# Replacements in a nanobody against an ASCH domain-containing protein

Target, an ASCH domain-containing protein: MQLSPQLWQQIIAATQSQPTWHERLSRWYHTQSNPTIHLVILREPYLSRILSGQKRIESRFAHDRRPPFGRVAVGDILLLKGAGGPLAGLALATEVISRPLSAGEIHEIRRAYEHDLAIADPDFWSAHATARYVTLVWIDDVWPLPPLPLPRRDRRGWVIVQR

Starting nanobody, numbered sequentially: EVQLVESGGGLVQPGGSLRLSCAASGFSVSSKTLAWFRQAPGKEREGVSGIFILFGDIYYADSVKGRFTISSDNAKNTVYLQMNSLRPEDTAVYYCARLLSWDGDSIEDGGAAYWGKGTLVTVSS

All structures and binding effects described here are computed rather than measured.

## Step 1: Leu54His

Binder Leu54, in CDR2, rests against the target's helical Glu108, Ala112 and Tyr113. Taken on its own, Leu54His is predicted to strongly disfavor binding, and the starting design remains the baseline. The variant cannot be placed reliably on the target; polar histidine probably suits this patch less well than leucine.

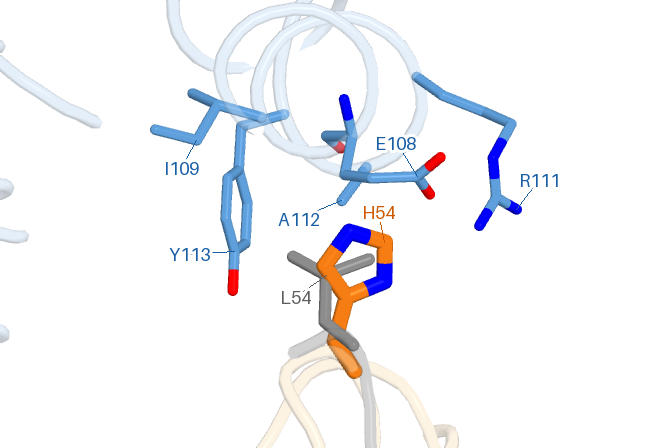
Leu54His beside target Glu108, Ala112 and Tyr113, with the old side chain gray, the new one orange and target residues blue. Only one of the repeated predictions is pictured each time, with dashes for its possible hydrogen bonds; the discussion ignores those that don't recur across predictions.

## Step 2: Gly111Asn

Binder Gly111, in CDR3, has no persistent target contact. The prediction is that Gly111Asn strengthens binding, so it joins the baseline. Asn111 makes no persistent contact either, leaving the gain unexplained.

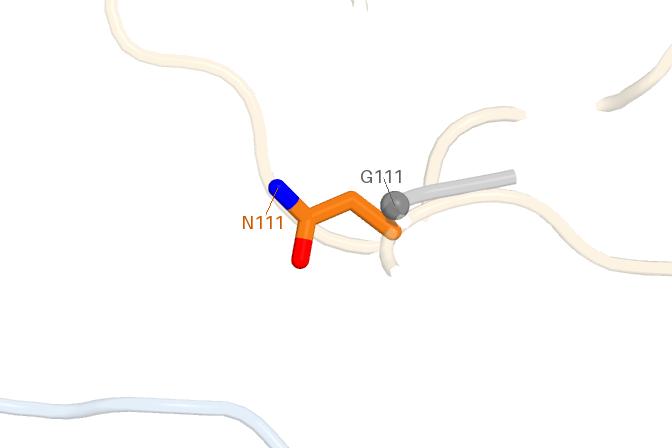
Gly111Asn, with no target residue near enough to draw.

## Step 3: Ser31Thr and Thr33Ile

In CDR1, Ser31 touches target Tyr113 and forms a backbone hydrogen bond with it, while Thr33 has no regular partner. Judged against the baseline, the variant's predicted hold is firmer, and both replacements are kept. Thr31 retains just the hydrogen bond, and Ile33 finds no partner. Elsewhere, binder Leu100 gains contact with target Val74, and binder Phe55 loses target Glu108. The loops may settle differently, but neither replacement can be credited alone.

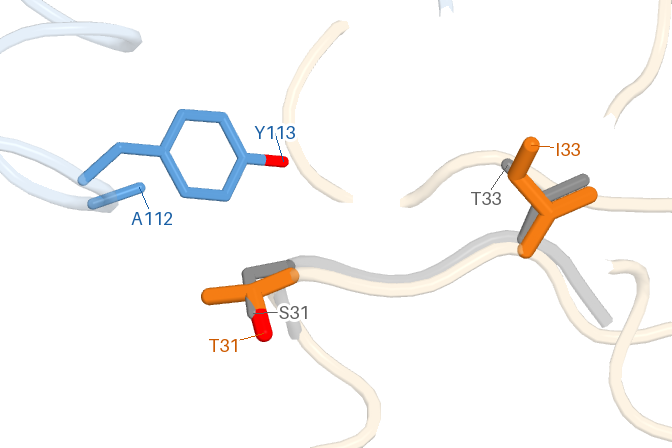
Ser31Thr and Thr33Ile with target Ala112 and Tyr113.

## Step 4: Thr31Val, Asp57Gln and Leu100Ile

Binder Thr31 bonds to target Tyr113, and binder Asp57 forms a salt bridge with target Arg99. Binder Leu100 lies against target Val74 and Glu95 and hydrogen-bonds to Val96, backbone to backbone. The outcome is a less stable modelled complex, so the baseline stands. Val31 keeps its bond and adds target Ala112, Ile100 preserves leucine's contacts, and Gln57 reduces the salt bridge to a hydrogen bond. Losing that charge pair is a plausible cause.

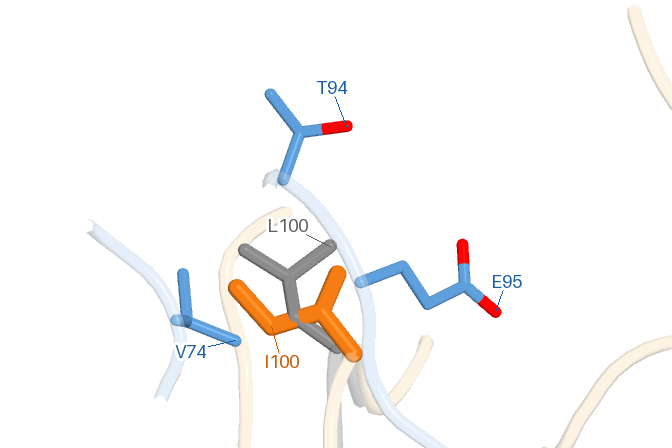
Leu100Ile with target Val74, Thr94 and Glu95.

## Step 5: Phe52Ile and Ser101Trp

Binder Phe52 covers target Ile97, while binder Ser101 grazes target Val74 and Val96. Predicted affinity declines sharply from the baseline, and the pair is dropped. No dependable bound arrangement emerges. Either the missing phenyl ring or tryptophan's bulk could be responsible.

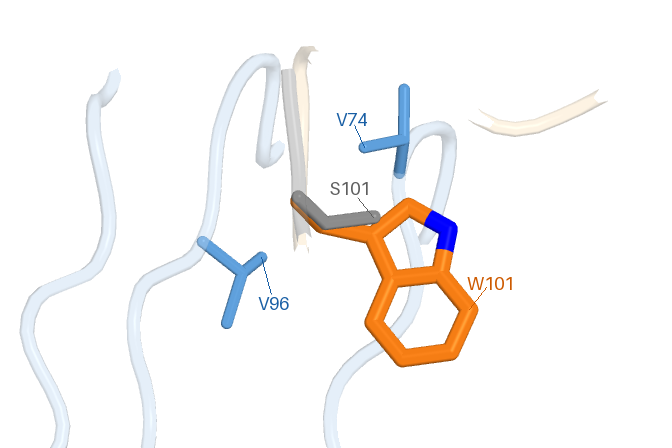
Ser101Trp with target Val74 and Val96.

## Step 6: Thr31Asn, Arg98Lys and Leu100Phe

Binder Arg98 forms a salt bridge with target Glu95; Thr31 bonds to target Tyr113, and Leu100 meets target Val74, Glu95 and Val96. After these replacements, the binder is expected to lose much affinity, and none is kept. The salt bridge and both backbone bonds survive, but Phe100 lacks leucine's packing against Glu95. Poorer shape matching may contribute, although so small a contact change hardly explains so large a loss.

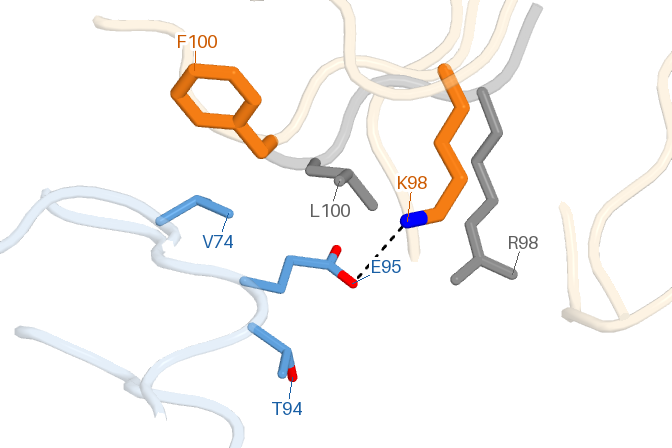
Leu100Phe and Arg98Lys with target Val74, Thr94 and Glu95.

## Step 7: Phe52Tyr and Arg98Asp

Binder Phe52 and Arg98 engage target Ile97 and Glu95, respectively. Taken together, the replacements are predicted to disfavor binding, and both are discarded. Tyr52 keeps Ile97, reaches target Arg99 and hydrogen-bonds to target Tyr113. Binder Phe55 regains target Glu108, and binder Trp102 adds backbone bonds to target Val96 and Ser98. Asp98, however, loses the salt bridge, and placing a negative charge near Glu95 probably outweighs these additions.

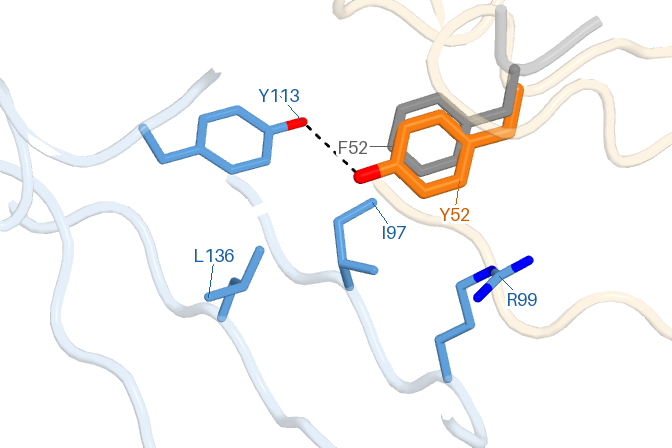
Phe52Tyr with target Ile97, Arg99, Tyr113 and Leu136.

## Step 8: Phe52Trp, Arg98Tyr and Leu100Pro

Binder Phe52, Arg98 and Leu100 together grip the target strand from Glu95 to Ile97. The prediction is that these replacements greatly weaken binding, so the baseline stays. The variant's position is uncertain. Proline lacks a backbone NH, tyrosine lacks arginine's charge and tryptophan needs more room; any of these might disrupt the grip.

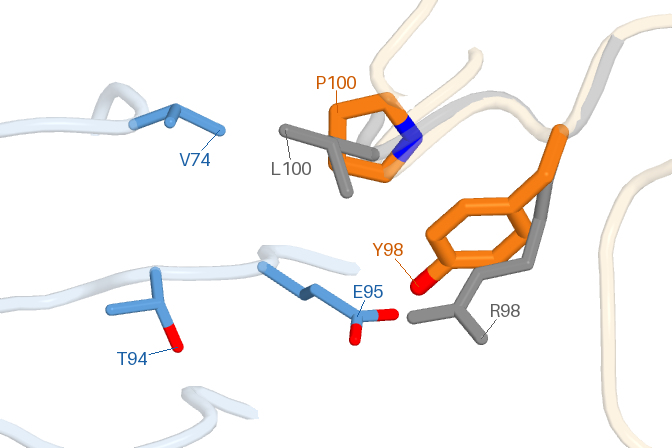
Leu100Pro and Arg98Tyr overlaid on the baseline pose, with target Val74, Thr94 and Glu95.

## Step 9: Lys32Asn, Leu54Asn and Arg98Glu

Binder Lys32 and Arg98 both form salt bridges with target Glu95, while Leu54 sits on the target helix. Judged against the baseline, the modelled hold is far looser, and the variant is set aside. No convincing complex forms, plausibly because Glu95 loses both positive partners and the helix loses a hydrophobic one.

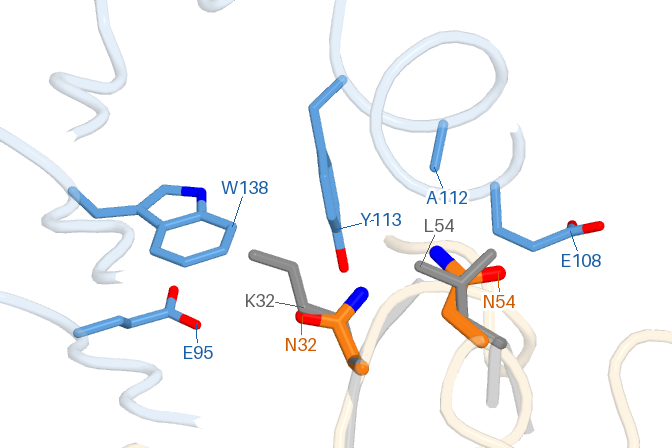
Leu54Asn and Lys32Asn overlaid on the baseline pose, with target Glu95, Glu108, Ala112, Tyr113 and Trp138.

## Step 10: Phe55Leu

In CDR2, Phe55 leans on target Arg99, Glu105 and Ile109. Phe55Leu leaves the complex's predicted stability about unchanged and is not adopted at this step. Leu55 trades Ile109 for target Glu108, and binder Asp57 adds packing against Arg99. An aromatic ring seems unnecessary here.

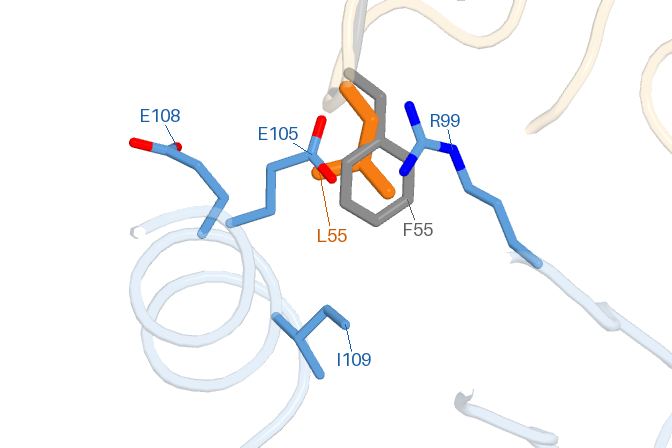
Phe55Leu with target Arg99, Glu105, Glu108 and Ile109.

## Step 11: Leu54Asn and Asp57Glu

Binder Leu54 contacts target Glu108, Ala112 and Tyr113, and binder Asp57 pairs with target Arg99. Computed affinity falls far below the baseline, which is retained. The binding geometry is unresolved. Since glutamate preserves the charge, polar Asn54 is the likelier cause, echoing Leu54His.

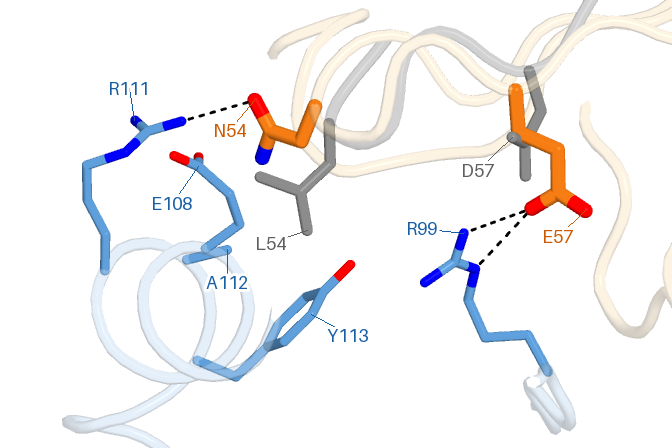
Leu54Asn and Asp57Glu with target Arg99, Glu108, Ala112 and Tyr113.

## Step 12: Ile53Val, Phe55Leu and Asp103Asn

Binder Ile53 and Asp103 lack lasting target contacts; Phe55 meets target Arg99, Glu105 and Ile109. After these replacements, the binder is expected to gain affinity, and all three enter the baseline. The contact changes of step 10 recur, Val53 remains unengaged, and Asn103 brushes target Ser98. Because Phe55Leu alone is about neutral, the gain probably involves one or both of the other replacements, though the contacts do not show how.

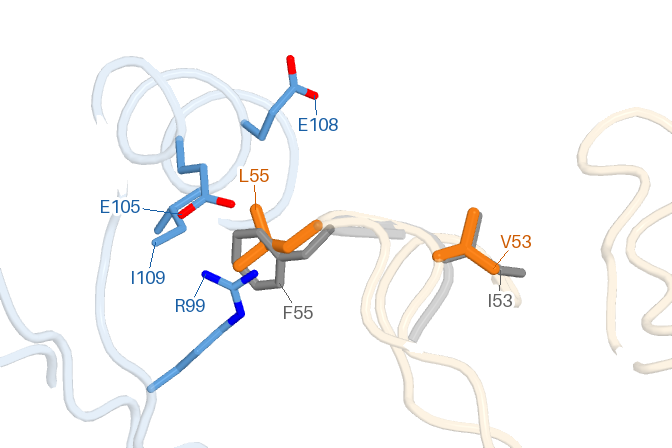
Phe55Leu and Ile53Val with target Arg99, Glu105, Glu108 and Ile109.

## Step 13: Phe52Leu, Leu99Val and Glu108Asp

Binder Phe52 covers target Ile97, binder Leu99 skims target Glu95, and the binder's own Glu108 has no regular target partner. As a group, the replacements are predicted to strongly disfavor binding and are dropped. Leu52 still touches Ile97, Val99 and Asp108 make no lasting contact, and binder Leu55 loses target Glu108. Leucine may fill the phenyl ring's space poorly, but its effect is not isolated.

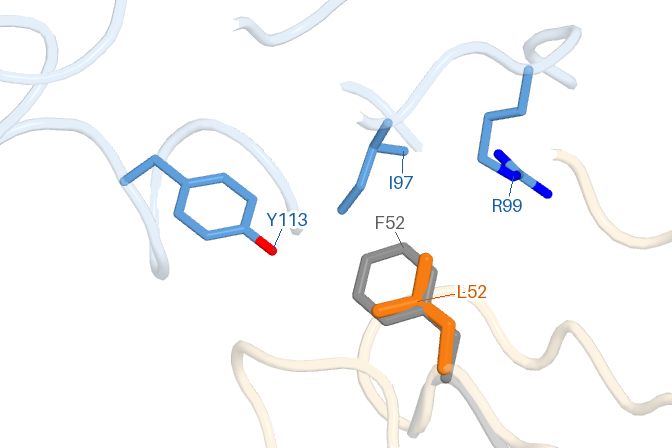
Phe52Leu with target Ile97, Arg99 and Tyr113.

## Step 14: Leu55Ile, Arg98Leu and Ser101Lys

Binder Leu55 touches target Arg99, Glu105 and Glu108. In CDR3, Arg98 pairs with target Glu95, and Ser101 grazes target Val74 and Val96. The prediction is much weaker binding, so the baseline holds. Ile55 keeps the same partners, Lys101 also brushes target Val72 and Ala73, and binder Trp102 gains backbone bonds to target Val96 and Ser98. Leu98 forfeits the salt bridge, a likely source of the loss.

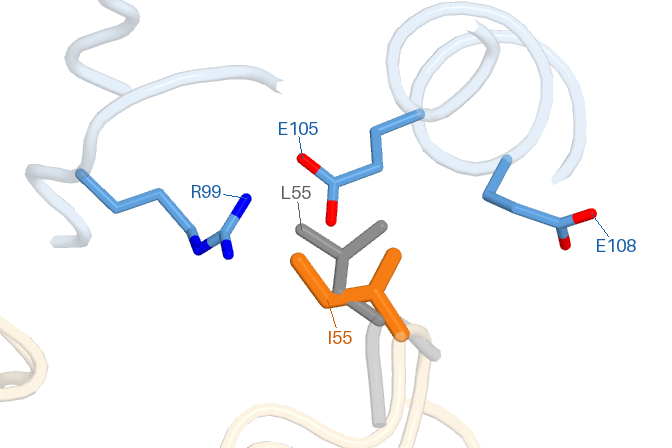
Leu55Ile with target Arg99, Glu105 and Glu108.

## Step 15: Ile58Thr and Asp109Pro

Neither Ile58 in CDR2 nor Asp109 in CDR3 consistently touches the target. Judged against the baseline, the predicted hold is about as firm, and the pair is not kept. Both new residues stay unengaged. Binder Trp102 again gains backbone bonds to target Val96 and Ser98, without evident benefit.

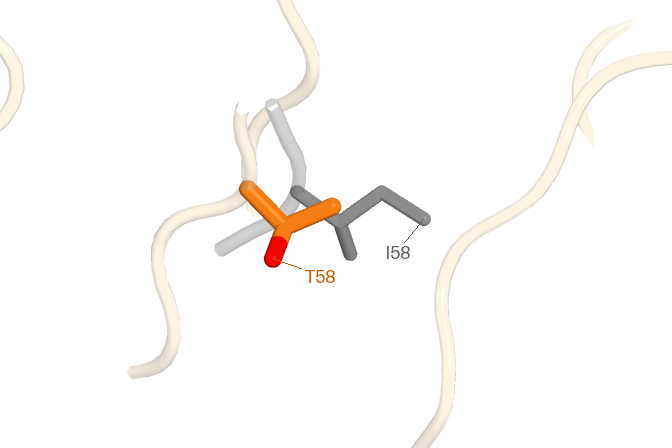
Ile58Thr, with no target residue near enough to draw.

## The final design and what the predictions favor

The best design comes from step 12: EVQLVESGGGLVQPGGSLRLSCAASGFSVSTKILAWFRQAPGKEREGVSGIFVLLGDIYYADSVKGRFTISSDNAKNTVYLQMNSLRPEDTAVYYCARLLSWNGDSIEDGNAAYWGKGTLVTVSS

It carries Ser31Thr, Thr33Ile, Ile53Val, Phe55Leu, Asp103Asn and Gly111Asn, and is predicted to bind far better than the start. In its confidently modelled interface, binder Ile33 reaches target Ile97, and binder Thr31 both rests against target Tyr113 and forms a backbone hydrogen bond with it.

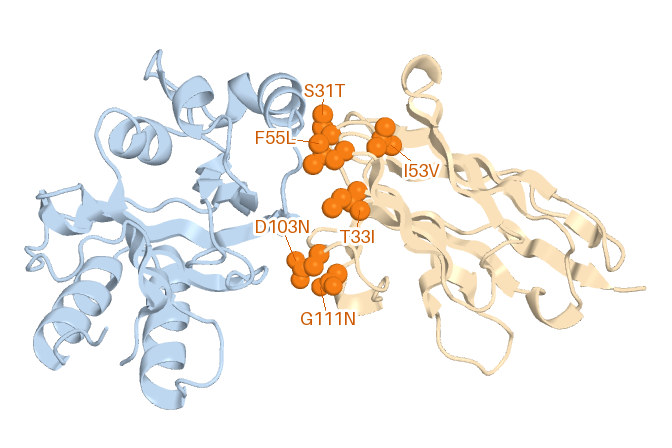
The final complex, with the target pale blue, the binder pale orange and side chains that differ from the start as orange spheres.

The predictions favor positive Lys32 and Arg98 on the binder facing target Glu95, and negative Asp57 facing target Arg99. They also favor hydrophobic binder residues: Phe52 over target Ile97, Leu54 on the helix, leucine or phenylalanine at 55, and Leu100 beside target Val74 with its backbone paired to target Val96. The clearest thing to avoid is a polar residue at binder position 54. Variants that replace Arg98, Phe52, Asp57 or Leu100 also fare worse, though always with other replacements present. Extra contacts do not guarantee improvement; the predicted gains come from preserving this core and adjusting loop residues around it.